# Redesigning a minibinder for a nucleotidyltransferase domain

The binder covers a stretch of helix, neighbouring strands and the N-terminal loop of its target, a polymerase beta nucleotidyltransferase domain-containing protein from Microbacterium sp. Root553. All structures and binding effects here are model predictions, and experiments might show otherwise.

Target: MFASSVNRGVIWDNFEDLVAELQRILPVAYVWIAGSFITNKPEPDDLDLVFWCEDRFVQAVSDPRDMMMLQVIAQNQLRQATGLRLDTRIAHWHVHAEAASKRTPAHDAYVSARGYWDDFWLRRRSGAKTDPPVRSDALPRAGYLEIMLDGVDVL

Starting binder, 69 residues: RRDYRYYYRAFIYKDDDGYYTVYFRLYDRFGNPVYYDDGYYEIYLSKRELLLLFQYGSDFLFYYLYYKR

Backbone model:
Amino acid sequence: MFASSVNRGVIWDNFEDLVAELQRILPVAYVWIAGSFITNKPEPDDLDLVFWCEDRFVQAVSDPRDMMMLQVIAQNQLRQATGLRLDTRIAHWHVHAEAASKRTPAHDAYVSARGYWDDFWLRRRSGAKTDPPVRSDALPRAGYLEIMLDGVDVL
Amino acid sequence: RRDYRYYYRAFIYKDDDGYYTVYFRLYDRFGNPVYYDDGYYEIYLSKRELLLLFQYGSDFLFYYLYYKR
């Protein structure tokens, strides 16, 4: 028997509103969701999000109000500013048509961001946050979900 | 005696009617596909069911495959 979660319902509605607002600013290719929201914890406190936006669209945003909104989201300040229980980051993906061996700074930045967030969300702490890190903390025992939003074929 | 853990991979799309189309594939803890389906299962979830998927993971998917289909 599967019990519903009141927190997940409220948090998800807030997430969908945020996605709609972000999509008014720029295409959002996909999002990674993670944390206790996607565990069997009965009532998680927040939803952890990494929005993947293509770098060219981020760079094209020029409206000062839109730029401020992106900054709030990218710097994980939405909860502090609004009380919404969303923990947000923006990561940039990059279209690199050349072979991976033909490195560019933009391609390296994308690969690094992808590896960083993959590793970050695969980890599960075995002890208290104040304990020294141990090997088992870095084992890939957790995970994240990727939800396609606007996708990667936006022209 | 072993506690087997499964994981899933899914593509989730929100439809215009507020429901979600989910394409998923199940794997055992060693990465082998579960059951003999080489493709993705396609299911159609309400918001409530999607949130159950997030909370209960593969247990919800096994329930859906055997009791809700």
């Amino acid at each position: 028997m599967f019990a519903s979660s009141v927190n997940r319902g409220v948090i998800w509605d807030n997430f969908e509103d945020l996605v709609a607002e972000l999509q008014r600013i720029l295409p959002v290719a996909y999002v990674w969701i993670a944390g206790s929201f996607i565990t069997n914890k009965p009532e998680p406190d927040d939803l952890d999000l990494v929005f993947w936006c293509e770098d060219r669209f981020v760079q094209a945003v020029s409206d000062p109000r839109d730029m401020m909104m992106l900054q709030v989201i990218a710097q994980n300040q939405l909860r502090q500013a609004t009380g919404l229980r969303l923990d947000t980051r923006i990561a940039h993906w990059h279209v690199h048509a050349e072979a991976a061996s033909k490195r560019t700074p933009a391609h390296d930045a994308y690969v690094s961001a992808r590896g960083y967030w993959d590793d970050f969300w695969l980890r599960r702490r075995s002890g208290a946050k104040t304990d020294p890190p141990v090997r088992s903390d870095a084992l890939p025992r957790a995970g994240y979900l990727e939800i396609m939003l606007d996708g990667v074929d936006v022209l | 005696r072993r506690d087997y853990r499964y994981y899933y991979r899914a593509f989730i799309y929100k439809d215009d009617d507020g429901y979600y189309t989910v394409y998923f594939r199940l794997y055992d803890r060693f990465g082998n596909p579960v059951y003999y389906d080489d493709g993705y299962y396609e299911i159609y979830l309400s918001k409530r069911e999607l949130l159950l998927l997030f909370q209960y993971g593969s247990d919800f998917l096994f329930y859906y495959l055997y009791y809700k289909r």

Each round modifies the reference, the best design so far. Residues belong to the binder unless labelled as the target's.

## Round 1: A10->H/Y56->I

A10, in the first strand, grazes target E146. Y56, in the first helix, rests on target F2 and hydrogen-bonds to the target's A3 backbone. The pair is predicted to reduce binding and is dropped. No reliable pose emerges, so neither crowding at the strand nor loss of the tyrosine can be singled out.

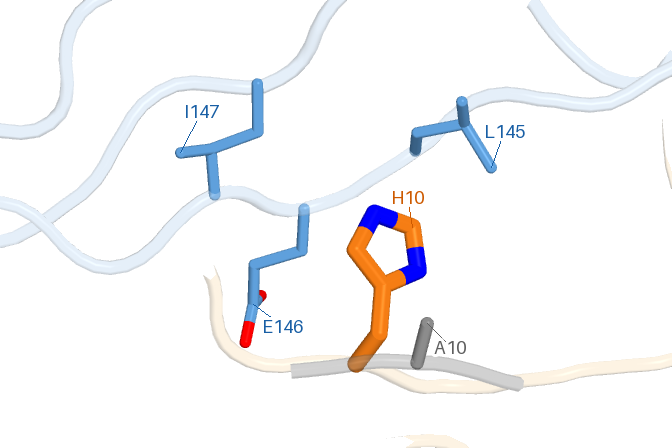
A10->H beside target L145, E146 and I147, with the old side chain gray, the new one orange and target residues blue. Throughout, dashed lines are the polar contacts of just the one model drawn; some don't hold up in repeat predictions, and the text doesn't count them.

## Round 2: F11->R/D37->R

Neither first-strand F11 nor loop residue D37 makes lasting target contact. The replacements render the binder more potent in the prediction, giving a new reference. R11 lies against target M148, while R37 stays free. Y8 moves from target L145 to Y144, and R9 nears target R114. R11's contact plausibly helps, although its contribution is not isolated.

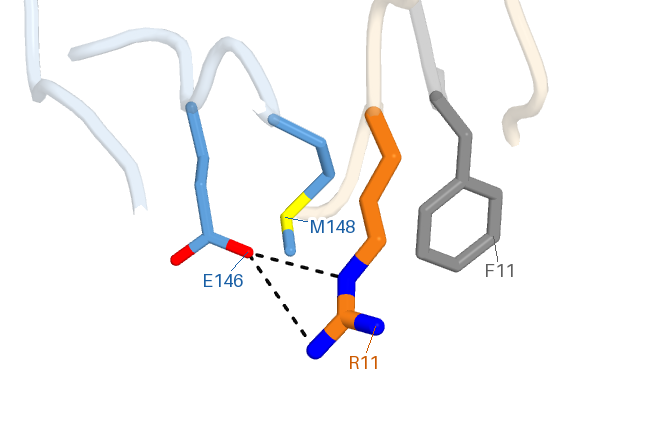
F11->R with target E146 and M148.

## Round 3: K14->N/L50->W

First-strand K14 forms a salt bridge with target E16, and first-helix L50 leans on target W12. The variant is predicted to perform far worse than the reference and is discarded. N14 loses the contact, W50 reaches target W12 and I147, and the pose shifts, parting Y13 from target M148. Lost charge pairing and excess bulk are both plausible causes.

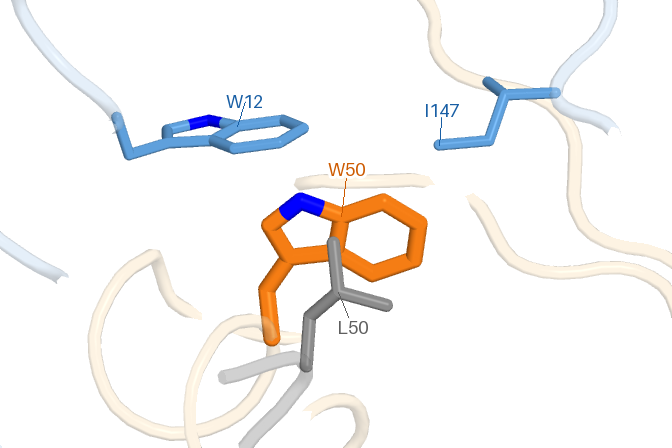
L50->W with target W12 and I147.

## Round 4: R9->D/F24->P

First-strand R9 sits near the like-charged target R114, while second-strand F24 has no stable target contact. Together the replacements boost predicted binding, and the variant becomes the reference. D9 only brushes target Y144 and L145, P24 stays off the target, and Y8 returns to target L145. Relief of charge repulsion is a likely explanation.

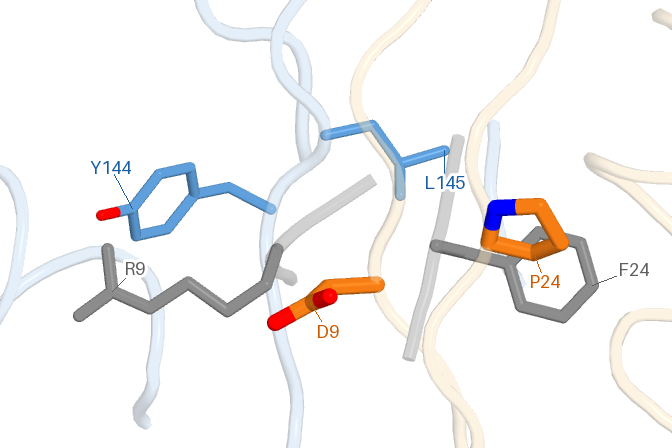
R9->D/F24->P with target Y144 and L145, the old binder overlaid on the new pose.

## Round 5: K47->H/Y56->F

First-helix K47 lies on target W12 and pairs with target D13; Y56 holds target F2 and the A3 backbone. The pair makes the binder less potent in the model, so the reference stays. H47 and F56 keep the packing but lose the salt bridge and hydrogen bond, and A10 and R11 disengage from target E146. Packing alone seems insufficient at one or both sites.

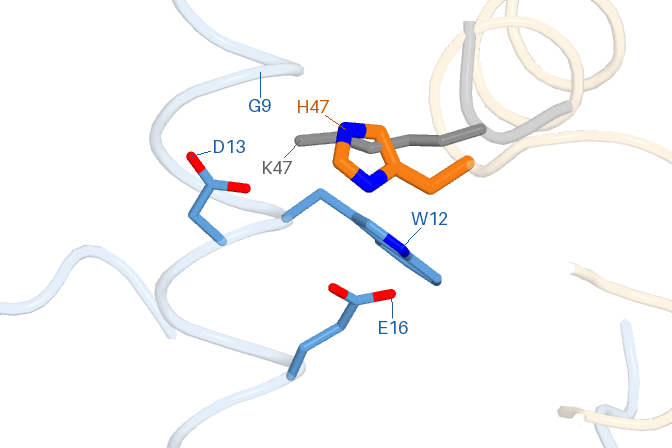
K47->H with target G9, W12, D13 and E16.

## Round 6: Y20->I/F54->S

Second-strand Y20 hydrogen-bonds to target W12 and E16. First-helix F54 nestles among target W12, I33, F37, I38 and L145. The variant's predicted performance falls far below the reference's, and it is dropped. Its placement is uncertain. Serine probably cannot fill the hydrophobic pocket, and isoleucine lacks tyrosine's hydroxyl.

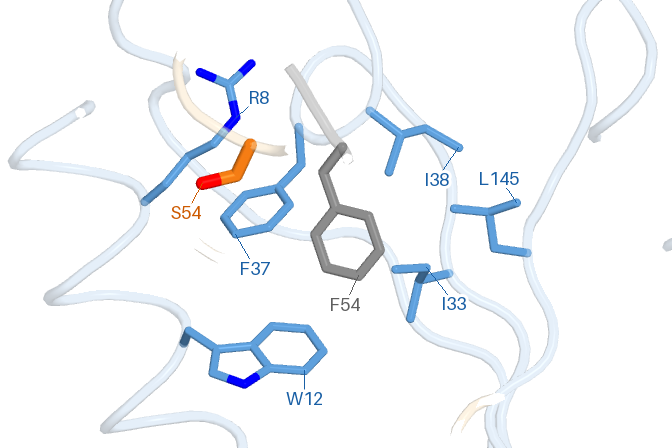
F54->S overlaid on the earlier pose, with target R8, W12, I33, F37, I38 and L145.

## Round 7: L51->R/F60->L

First-helix L51 fits against target R8, W12 and F37, and second-helix F60 against target F2. These replacements sharply reduce predicted binding and are not kept. The model finds no dependable pose. Arginine may bury a positive charge beside target R8, while leucine may cover target F2 less well.

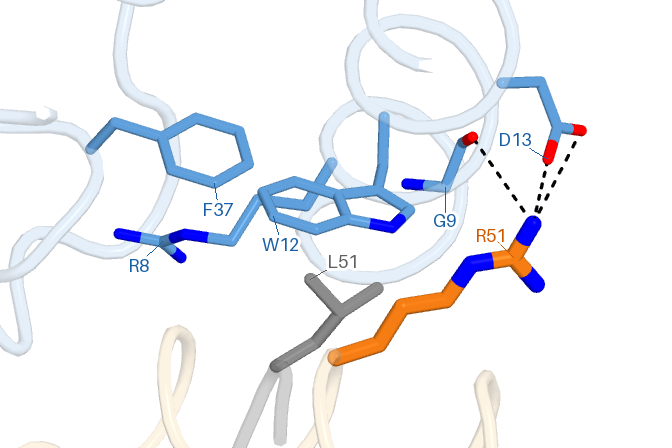
L51->R with target R8, G9, W12, D13 and F37.

## Round 8: Y7->F/A10->R

First-strand Y7 rests on target R141, and A10 shares a backbone hydrogen bond with target E146. The pair leaves the binder much less potent by prediction, and the reference stands. F7 loses contact, while R10 approaches target R114. Repulsion and the missing hydroxyl may both contribute.

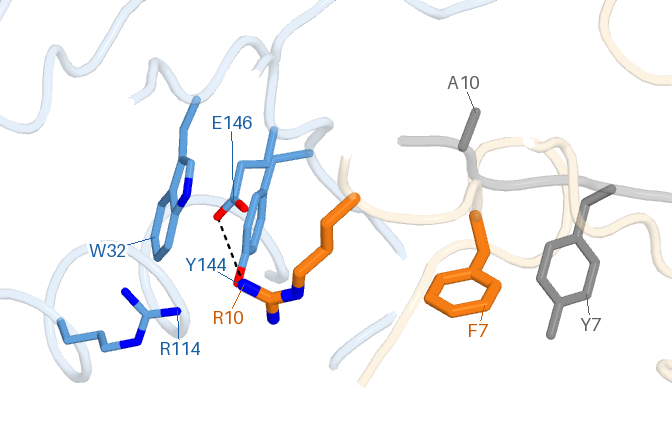
Y7->F/A10->R with target W32, R114, Y144 and E146, the old binder overlaid on the new pose.

## Round 9: D3->R/D9->R

Loop residue D3 has no persistent target contact, and D9 skims target Y144 and L145. The variant is expected to perform far worse than the reference and is set aside. R3 remains free. R9 gains packing and a backbone hydrogen bond with target Y144 but again approaches target R114. As in round 4, repulsion fits the result, although a second replacement prevents firm attribution.

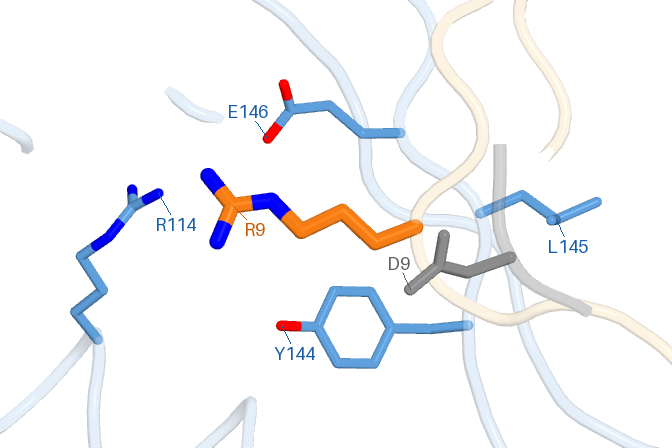
D9->R with target R114, Y144, L145 and E146.

## Round 10: A10->I/L50->R

A10 bonds through its backbone to target E146, and L50 contacts target W12. The pair greatly lowers predicted binding and is discarded. I10 meets target L145 and R50 still touches target W12, but A10's backbone bond and I12's bond to target E146 disappear. A larger residue 10 may disturb strand pairing, and arginine may suit the hydrophobic site poorly.

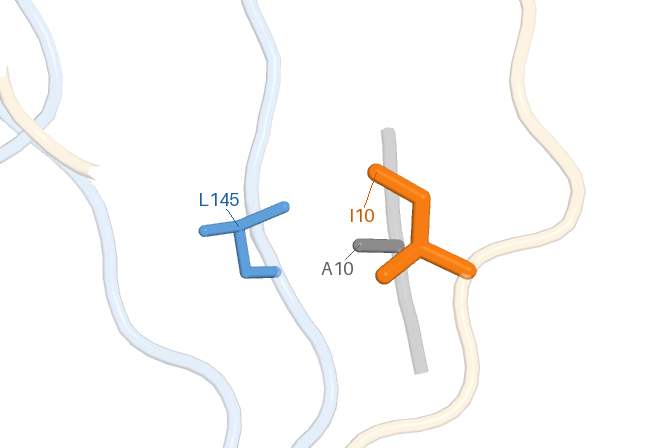
A10->I with target L145.

## Round 11: Y56->S

Y56 lies against target F2 and hydrogen-bonds to the target's A3 backbone. This replacement alone renders the binder far less potent in the model and is not kept. S56 still touches target F2, but the hydrogen bond vanishes, as does A10's to target E146. With rounds 1 and 5, this suggests the site needs a hydroxyl carried on a long aromatic side chain.

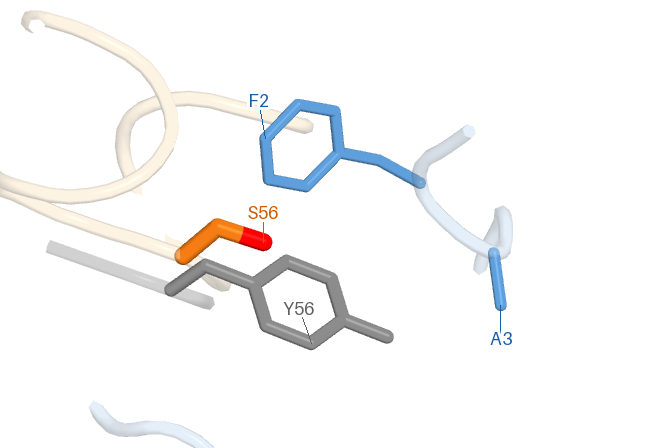
Y56->S with target F2 and A3.

## Round 12: R11->Y/R48->N

R11 now forms a salt bridge with target E146 and lies on target M148; first-helix R48 grazes target F2 and S4. The variant fares far worse than the reference in the prediction and is dropped. Neither new residue holds the target. The pose shifts, and A10 takes over I12's backbone bond to target M148, suggesting that the strand slips out of register.

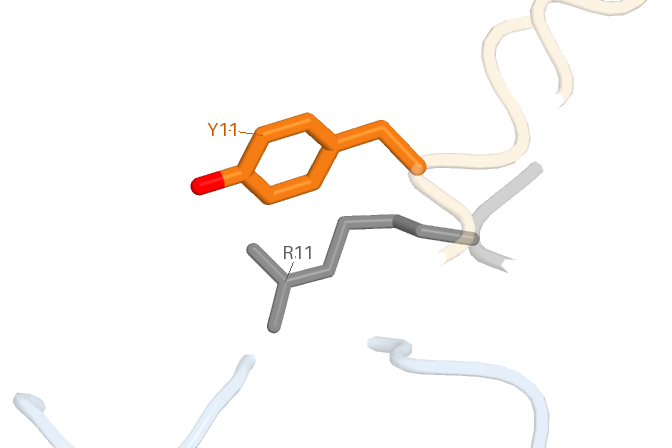
R11->Y, the old binder overlaid on the new pose, with no target residue close enough to draw.

## Round 13: I12->L/R29->A

First-strand I12 packs against target L145 and I147, its backbone bonding to target E146 and M148. Loop residue R29 brushes target R141. The pair weakens predicted binding, so the reference remains. In a shifted pose, L12 contacts target W12 and I147 without those backbone bonds, and A29 grazes target P140. Isoleucine's beta branching may better support the strand.

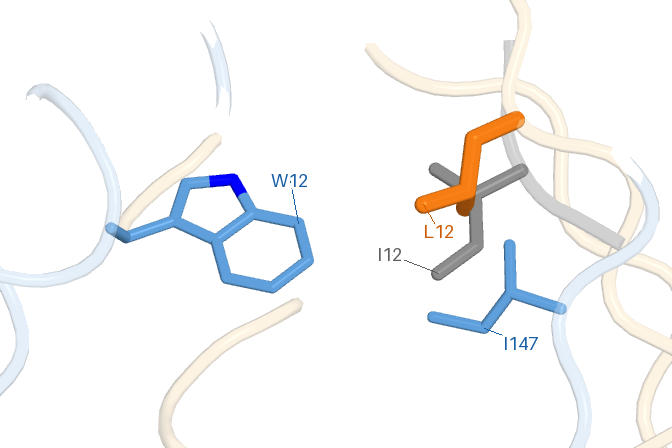
I12->L with target W12 and I147, the old binder overlaid on the new pose.

## Round 14: R1->G

N-terminal R1 makes no lasting target contact. The replacement renders the binder more potent by prediction and is carried forward as the reference. Backbone hydrogen bonds now join G1 to target G143 and R2 to target I38, while Y4 meets target N40. Small, flexible glycine probably lets the terminus settle against the target.

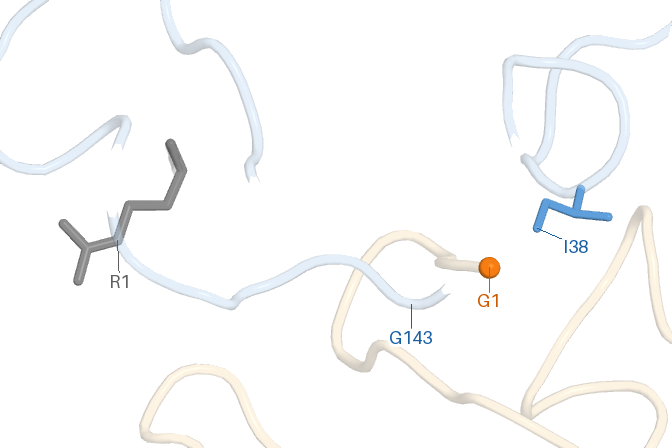
R1->G with target I38 and G143, the old binder overlaid on the new pose.

## Round 15: L26->I/Y66->R

Neither second-strand L26 nor second-helix Y66 engages the target. The variant is predicted to perform on par with the reference, which is retained. Both new residues stay off the interface. G1 and R2 lose their backbone bonds while Q55 gains one to target N40, so the terminal bonds may be dispensable.

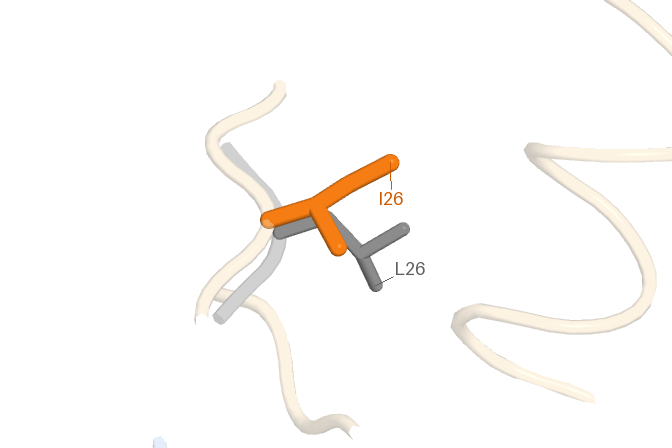
L26->I, with no target residue close enough to draw.

## Round 16: Y36->D/Y41->P

Loop residues Y36 and Y41 have no stable target contacts. Replacing them cuts predicted binding sharply, and the variant is dropped. D36 and P41 also stay clear of the target. The terminal bonds disappear, but they also do in round 15, so contacts do not explain the loss. The binder's own fold may suffer.

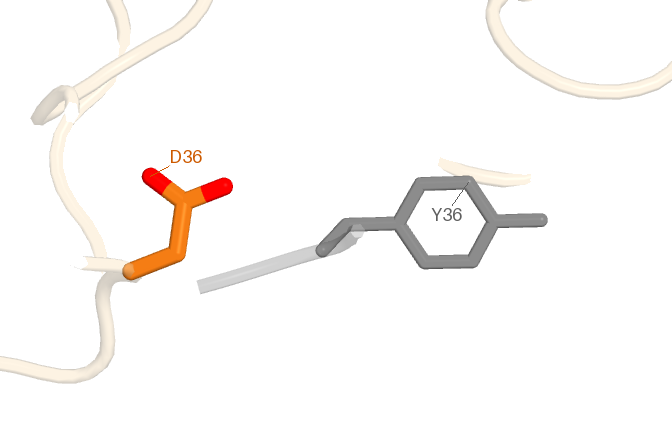
Y36->D, the old binder overlaid on the new pose, with no target residue close enough to draw.

## The final design

The best design comes from round 14 and carries R1->G/R9->D/F11->R/F24->P/D37->R. It is predicted to bind far better than the start, with a confidently modelled interface.

Final binder: GRDYRYYYDARIYKDDDGYYTVYPRLYDRFGNPVYYRDGYYEIYLSKRELLLLFQYGSDFLFYYLYYKR

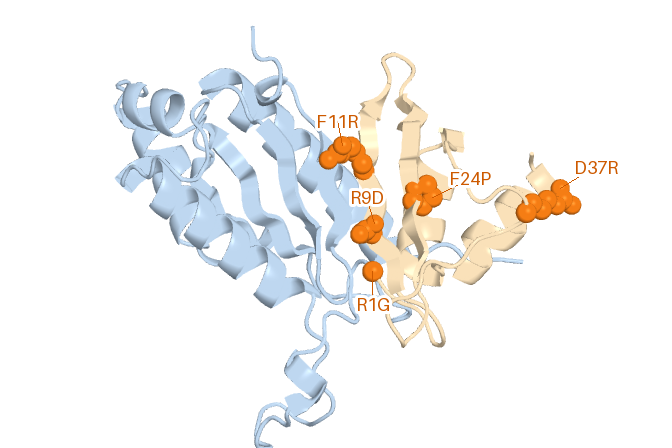
The final complex, target pale blue and binder pale orange, with side chains that differ from the start as orange spheres.

## What this target wants

The predictions favor hydrophobic L50, L51 and F54 over the patch around target W12, and aromatic Y56, F60 and Y63 around target F2. Position 56 appears to need tyrosine's ring and hydroxyl together.

Along the target strand from Y144 to M148, they favor small A10, long, positive R11 and beta-branched I12, with flexible glycine at the binder's N terminus. K14 and K47 complement target E16 and D13, while Y7 and Y20 supply hydrogen bonds.

Though mostly drawn from paired replacements, the predictions argue against arginine at 9 or 10 near target R114, added bulk at 10 or 50, and polar residues in the hydrophobic patch. Even Y36 and Y41, away from the interface, are best left in place.